Side-chain substitutions in a minibinder against a zinc-finger domain-containing protein

The starting design is a three-helix minibinder of 88 residues, and it has no well-defined position on its target, a zinc-finger domain-containing protein from Alphaproteobacteria. Every structure and every change in binding described here is computed, not measured.

Target sequence: MPAMEQHLRAHLTTCLACFAASRQLSTARVATLAAGDWRFFDRVGAGASFTVRKYDEVMGWFSANWPEGAEWPAGVPRPDTPTLAPEMADENENPAAKNLSDEVAA

Starting binder sequence: SEIIERLFDPIMRRIPGMSEAIKDAAYELADRYSALRRRGAFLARQGRNEEAMRRVRRALEEVRRSAERLLPLIRRLEAEERARNNNN

In silico complex, binder last:
């Protein structure tokens, strides 16, 4: 596995671990929210390749929806918040945090 | 895995009437399946723990059976949506 891909994969899995633990969400739920694909992190963890575009999409979602009061993982680049430069309707699902609050009723 | 994937096609299409409880059950089954598959792969690499491997296989079958019970509920919700959309 190329060294750069290993770094990007580690960023994804580290953000997943921290986010899922903080919100107490299943991995498949986070994958649906962040990547639109419930299998995304299972595939990434199994070694599947991913595009840079998909990496940027998922990392951007983590950055925009990171839990208040939780620290962003050290050593992981944090992308800029897309709300300052919105370009697409695909992000009209801004209520991702609202979806997270729907998970509170365990 | 194939039965788990069939659960998620209607969930990803966001058909109406899908309760949070149903979605939560599907997500929990998916996570449990993935974890068991990884544990089975780990045990297979070790090559010496037949009892643990039997437990993994048994747990995978239980997940599959739970998914088989959940799928008809989801398909009924799909059918109800289609019936409503076809009413005049």
């Amino acid at each position: 596995m190329p060294a750069m891909e290993q770094h990007l994969r580690a960023h994804l899995t580290t953000c997943l671990a921290c986010f899922a633990a903080s919100r107490q969400l299943s991995t498949a739920r986070v994958a649906t929210l962040a990547a639109g694909d419930w299998r995304f992190f299972d595939r990434v963890g199994a070694g599947a390749s991913f595009t840079v575009r998909k990496y940027d999409e998922v990392m951007g979602w983590f950055s925009a929806n990171w839990p208040e009061g939780a620290e962003w993982p050290a050593g992981v680049p944090r992308p800029d918040t897309p709300t300052l430069a919105p370009e697409m309707a695909d992000e009209n699902e801004n209520p991702a945090a609202k979806n997270l609050s729907d998970e509170v009723a365990a | 895995s194939e039965i788990i994937e069939r659960l998620f096609d209607p969930i990803m299409r966001r058909i109406p009437g899908m309760s949070e409880a149903i979605k939560d059950a599907a997500y929990e089954l998916a996570d449990r399946y993935s974890a068991l598959r990884r544990r089975g792969a780990f045990l297979a690499r070790q090559g010496r723990n037949e009892e643990a491997m039997r437990r993994v296989r048994r747990a995978l079958e239980e997940v599959r059976r739970s998914a088989e019970r959940l799928l008809p509920l989801i398909r009924r919700l799909e059918a109800e949506e289609r019936a409503r959309n076809n009413n005049n």

Each variant is made from the running best, initially the starting design, and is compared with it. All substitutions are in the binder.

Once Glu5Gly is in place, the binder is predicted to hold the target more loosely. The substitution removes an acidic side chain from the first helix and leaves a flexible residue that tends to destabilize helices. Either effect could matter, but neither design can be placed reliably, so contacts offer no explanation. Glu5 stays.

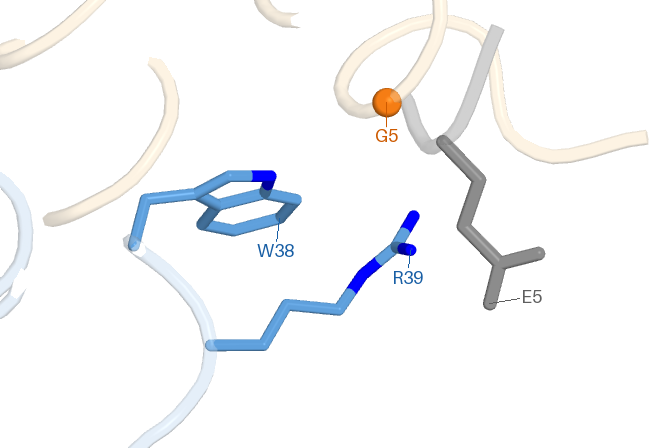
Glu5Gly is shown with the old side chain in gray, the new residue in orange, and target Trp38 and Arg39 in blue. Each close-up shows one of several predicted models, with close polar atoms joined by dashes; only those that persist from model to model count as bonds in the text.

Assessed next, Asp31Gln is predicted to underperform the running best. A short, charged side chain in the second helix becomes a longer, neutral amide. The binder's placement is uncertain both before and after, so the loss cannot be traced to a contact, and Asp31 is kept.

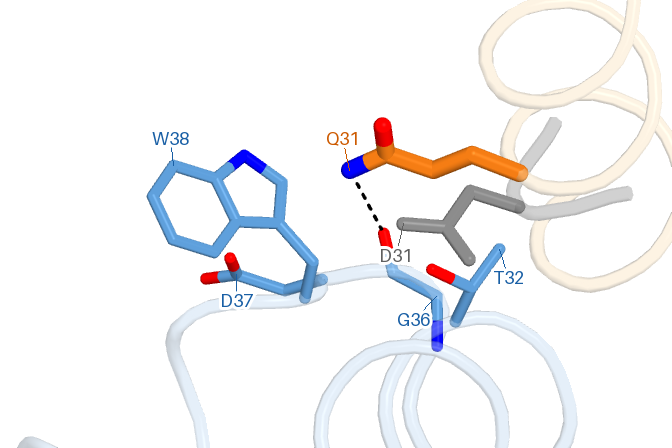
Asp31Gln is shown with target Thr32, Gly36, Asp37 and Trp38, the earlier binder overlaid on the variant.

Here is the call for Glu20Gly with Arg37Lys: predicted binding is sharply up. Both positions lie in the second helix, and the binder now takes a definite place on the target. Lys37 forms a salt bridge with Asp42 on a target helix, while Gly20 makes no lasting contact. Lysine keeps the positive charge of arginine in a smaller end group, which may fit better beside this aspartate, although the paired change prevents us from crediting either substitution alone. This variant becomes the running best.

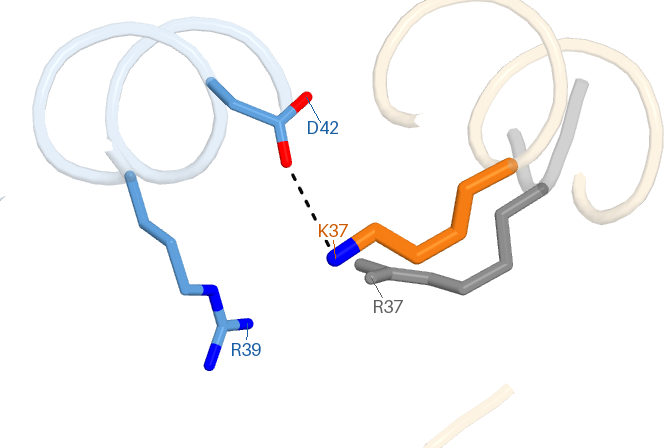
Arg37Lys is shown with target Arg39 and Asp42, the earlier binder overlaid on the variant.

In the event of Tyr27Arg, predicted affinity falls steeply. Tyr27, in the second helix, lies against Ala28, Arg29 and Thr32 on a target helix, and with arginine in its place the binder has no clear position. An aromatic ring offers a broad, flat surface for such packing. Arginine probably covers the patch less well, and it would also bring a positive charge close to target Arg29. Tyr27 is retained.

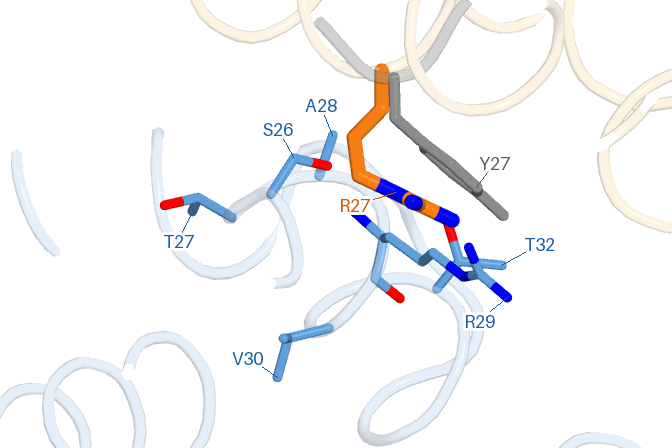
Tyr27Arg is overlaid on the earlier complex, near target Ala28, Arg29 and Thr32.

Once Asp31Gln and Tyr33Met are introduced, the binder is expected to bind far more loosely. In the running best, Asp31 nestles against target Ser26 and Thr27 and hydrogen bonds to the backbone of target Thr27 and Ala28. Here a loop leads into a helix, the kind of site where exposed backbone NH groups welcome a carboxylate. Binder Tyr33, also in the second helix, rests against target Trp38. The variant loses its defined placement, and either substitution could be responsible. Neither is carried forward.

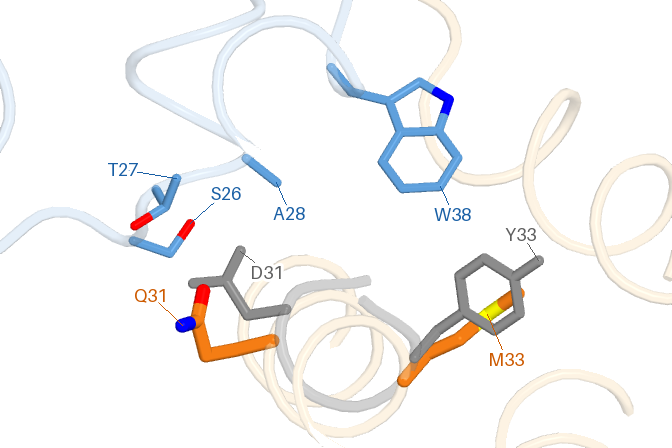
Asp31Gln and Tyr33Met are overlaid on the earlier complex, with target Ser26, Thr27, Ala28 and Trp38.

Assessed together, Asp31Phe and Glu81Asp give a binder predicted to fall far short of the running best. Glu81, in the third helix, has no persistent contact with the target, so suspicion falls mainly on position 31. A phenyl ring is bulky and cannot replace the aspartate's hydrogen bonds to the target backbone. No dependable arrangement of the complex emerges, and the pair is dropped.

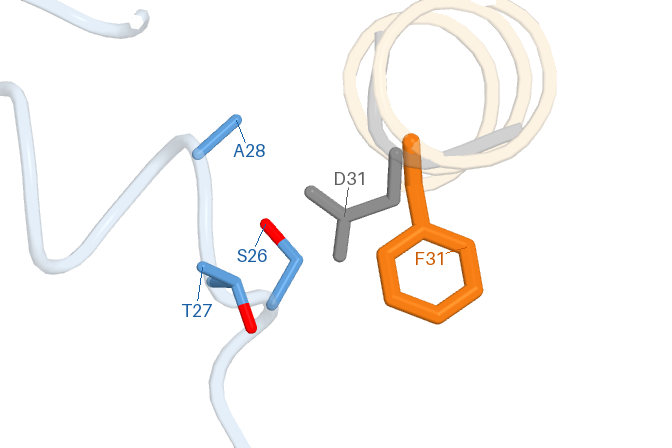
Asp31Phe is overlaid on the earlier complex, beside target Ser26, Thr27 and Ala28.

The call for Phe8Leu with Met18Arg is that predicted binding is down. Phe8, in the first helix, leans on Trp38 in a target loop, and leucine does the same. Position 18, in a binder loop, engages the target in neither form. The binder shifts, and its Asp9 gains a hydrogen bond to target Trp38. The smaller leucine may cover the tryptophan less well than an aromatic ring does, though its effect is not isolated. The running best is unchanged.

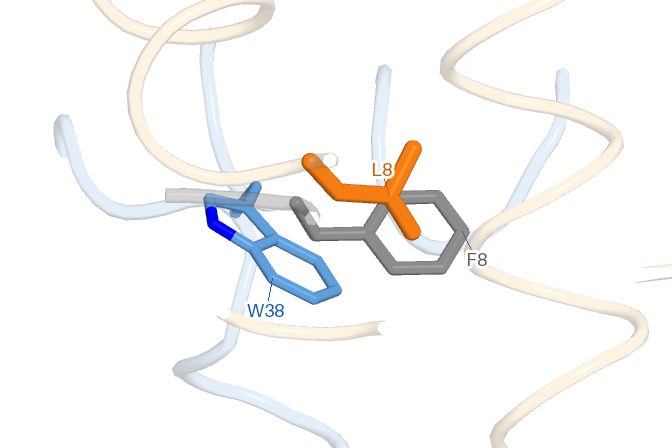
Phe8Leu is shown with target Trp38, the earlier binder overlaid on the variant.

With Asp24Thr, affinity for the target is expected to increase. Asp24, in the second helix, forms a salt bridge with target Arg29, whereas threonine has no regular partner, and the binder moves somewhat on the target. The lost contact does not explain the gain. Perhaps the adjusted position suits the rest of the interface, and exposed salt bridges are often worth little because water competes for both charges. Thr24 joins Gly20 and Lys37 in the running best.

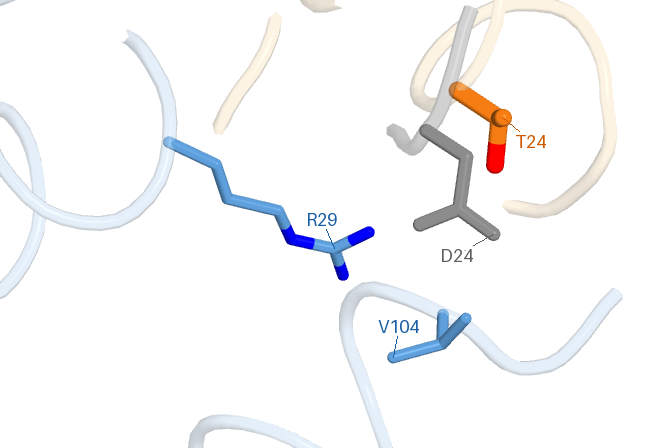
Asp24Thr is shown with target Arg29 and Val104.

Once Asp9Asn is made, the modelled binding is looser. Asp9, in the first helix, pairs with the positive charge of target Arg39. Asparagine has nearly the same shape but no charge, and it hydrogen bonds to target Trp38 instead as the binder shifts. The neutral bond appears to be a poor exchange for the salt bridge, and Asp9 stays.

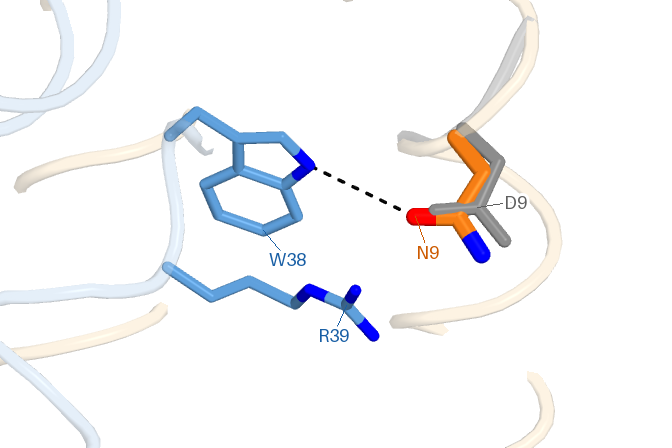
Asp9Asn is shown with target Trp38 and Arg39, the earlier binder overlaid on the variant.

Assessed as a pair, Glu5Val and Asp31Pro are predicted to underperform the running best by a wide margin. Glu5 lies along target Trp38 and Arg39 and forms a salt bridge with the arginine, which valine cannot do. Proline removes the carboxylate that holds the target backbone at Thr27 and Ala28, and it may also distort the binder's second helix. Either could explain why the variant has no settled position. Both are discarded.

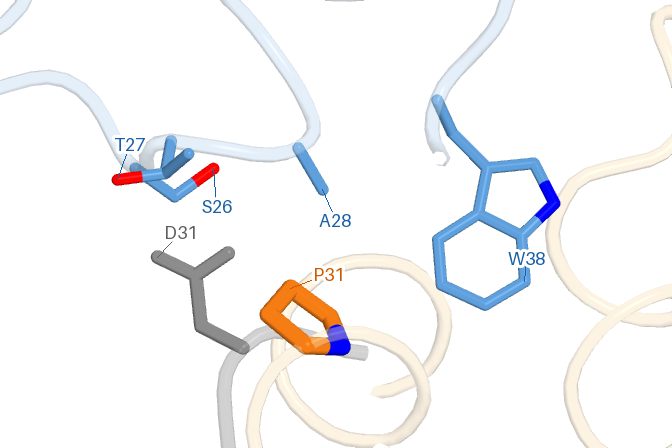
Asp31Pro is overlaid on the earlier complex, with target Ser26, Thr27, Ala28 and Trp38.

For Met12Ile with Lys23Leu, the call is that computed binding is far down. Met12, in the first helix, touches target Trp38, and the branched isoleucine may adapt less well to the ring. Lys23, in the second helix, sits near the like charge of target Arg29, so removing its charge might seem helpful. Yet the variant can no longer be placed with any certainty, and both original residues remain.

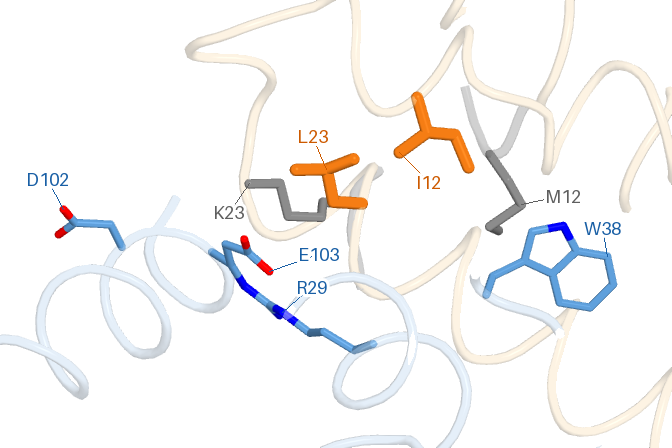
Met12Ile and Lys23Leu are overlaid on the earlier complex, with target Arg29, Trp38, Asp102 and Glu103.

In the event of Gly20Trp with Tyr27Gln, affinity is predicted to decrease greatly. Gly20 has no stable contact to lose, although a tryptophan there adds considerable bulk. Glutamine removes the ring that covers target Ala28, Arg29 and Thr32, and the binder's position again becomes unclear. Together with Tyr27Arg, this suggests that a flexible polar chain cannot stand in for the tyrosine. Neither substitution is kept.

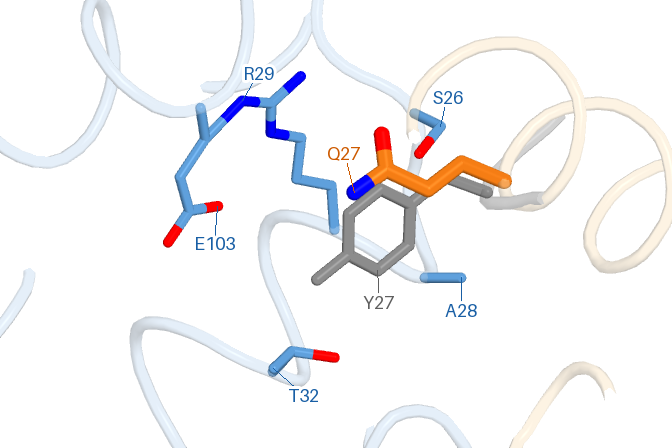
Tyr27Gln is overlaid on the earlier complex, near target Ser26, Ala28, Arg29 and Thr32.

Once Ser34Arg is in place, the binder is predicted to bind much more weakly. Ser34, in the second helix, sits directly against target Asp42. Charge alone would favor an arginine here, but the variant finds no reliable fit. The likely difficulty is space, since a long side chain where serine already touches the target could push the surfaces apart. Ser34 stays.

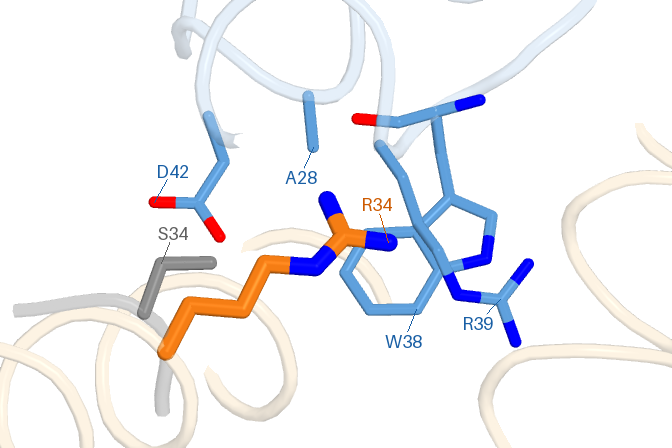
Ser34Arg is overlaid on the earlier complex, with target Ala28, Trp38, Arg39 and Asp42.

Assessed against the running best, Lys23Leu with Glu50Gln is predicted to perform far worse. Glu50, in the third helix, makes no consistent target contact, and Lys23 has only its apparently unfavorable closeness to target Arg29. These contacts do not explain why the binder loses its place. Both variants containing Lys23Leu fare badly, which casts suspicion on that substitution, though neither tests it alone. The pair is set aside.

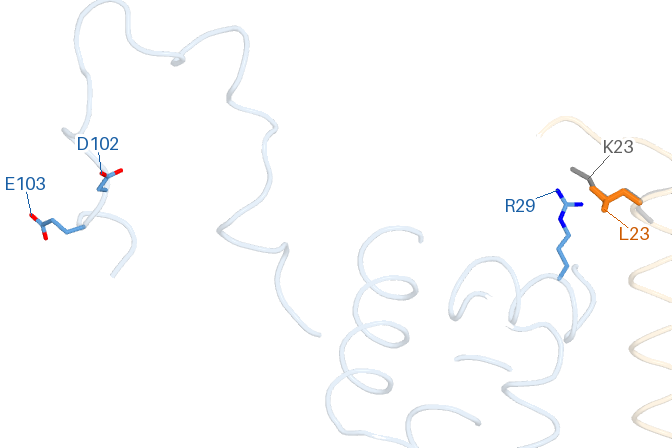
Lys23Leu is shown with target Arg29, Asp102 and Glu103.

Here is the call for Glu5Asp with Gly20Glu: predicted binding is up. The shorter Asp5 gives up the glutamate's packing against target Trp38 and Arg39, but keeps the salt bridge to Arg39 and adds a backbone hydrogen bond with it. Glu20 restores the starting residue, which forms a salt bridge with target Arg29 in the shifted complex. Acidic side chains now meet both target arginines, a plausible source of the gain, although the two contributions cannot be separated. Glycine is evidently not required at position 20. Both substitutions enter the running best.

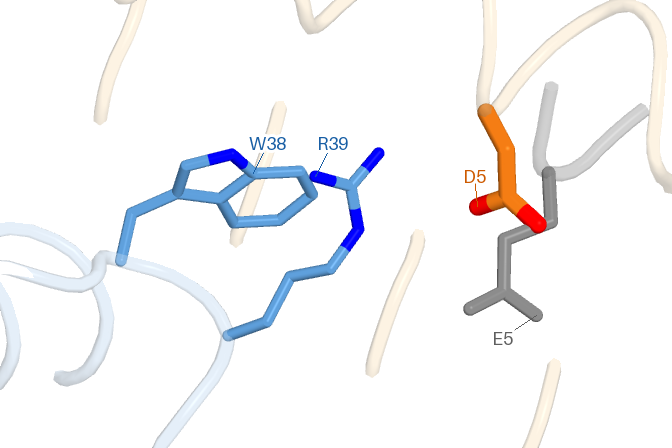
Glu5Asp is shown with target Trp38 and Arg39.

With Asp31Thr, affinity is expected to drop sharply. Asp31 still fits against target Ser26 and Thr27 and bonds to the backbone of target Thr27 and Ala28, whereas the threonine variant has no well-defined position. This single substitution isolates the importance of the aspartate. Threonine is small and polar, but like glutamine, phenylalanine and proline it lacks the carboxylate that this site seems to need. Asp31 is retained.

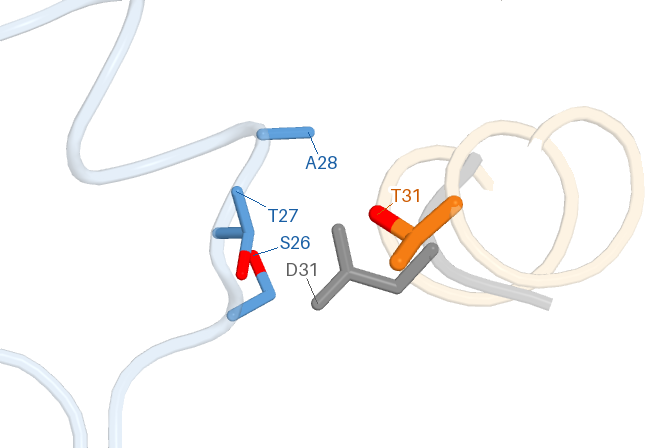
Asp31Thr is overlaid on the earlier complex, beside target Ser26, Thr27 and Ala28.

Once Asp5Glu and Ser34Leu are introduced, the modelled binding is far looser. In the running best, Asp5 holds target Arg39 and Ser34 hydrogen bonds to target Asp42. The variant sits in a different arrangement altogether, with both new side chains against target Met4. Glutamate at position 5 is compatible with the original site in earlier designs, so leucine is the likelier cause: it lacks the hydroxyl and, like arginine, is larger than serine. Neither substitution is carried forward.

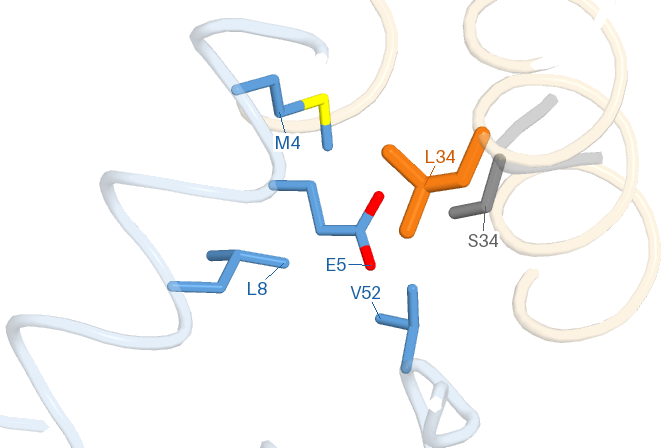
Ser34Leu is shown with the target's Met4, Glu5, Leu8 and Val52, the earlier binder overlaid on the variant.

The best design overall is therefore the one reached with Glu5Asp and Gly20Glu. Because position 20 returns to its original residue, this design differs from the start only by Glu5Asp, Asp24Thr and Arg37Lys. It is predicted to bind far better than the starting design, and its interface is modelled with confidence.

Final binder sequence: SEIIDRLFDPIMRRIPGMSEAIKTAAYELADRYSALKRRGAFLARQGRNEEAMRRVRRALEEVRRSAERLLPLIRRLEAEERARNNNN

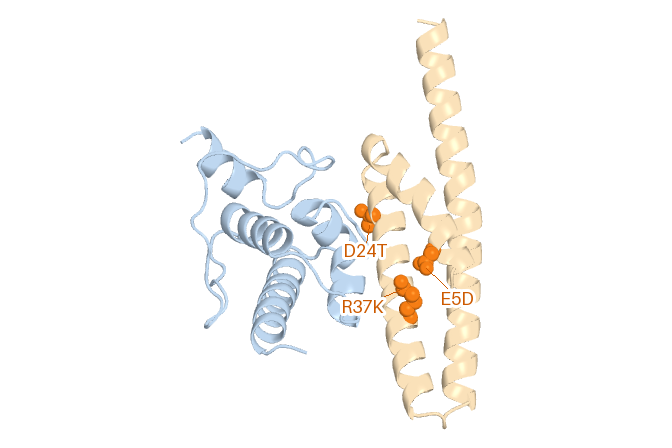
The whole final complex is shown with the target in pale blue, the binder in pale orange, and the side chains that differ from the start as orange spheres.

The predictions favor a binder that uses its first two helices to combine close packing with complementary charge. The clearest preferences are for aspartate at position 31, which meets the target backbone at Thr27 and Ala28, and tyrosine at position 27, whose ring covers target Ala28, Arg29 and Thr32. Target Trp38 calls for nonpolar neighbors, supplied by binder Phe8, Met12 and Ala30.

Around this packing, the favored design presents acidic Asp5 and Asp9 to target Arg39, and Glu20 to target Arg29. Target Asp42 is met by the binder's basic Lys37 and Arg38 and by the small hydroxyl side chain of Ser34. Not every possible charge pair helps, since threonine is preferred to a salt-bridging aspartate at binder position 24.

The predictions argue against replacing binder Asp31 or Tyr27, putting a large side chain at position 34, or neutralizing Asp9. Less firmly, because the evidence comes from paired substitutions, they also favor leaving binder Phe8, Met12, Lys23 and Tyr33 as they are.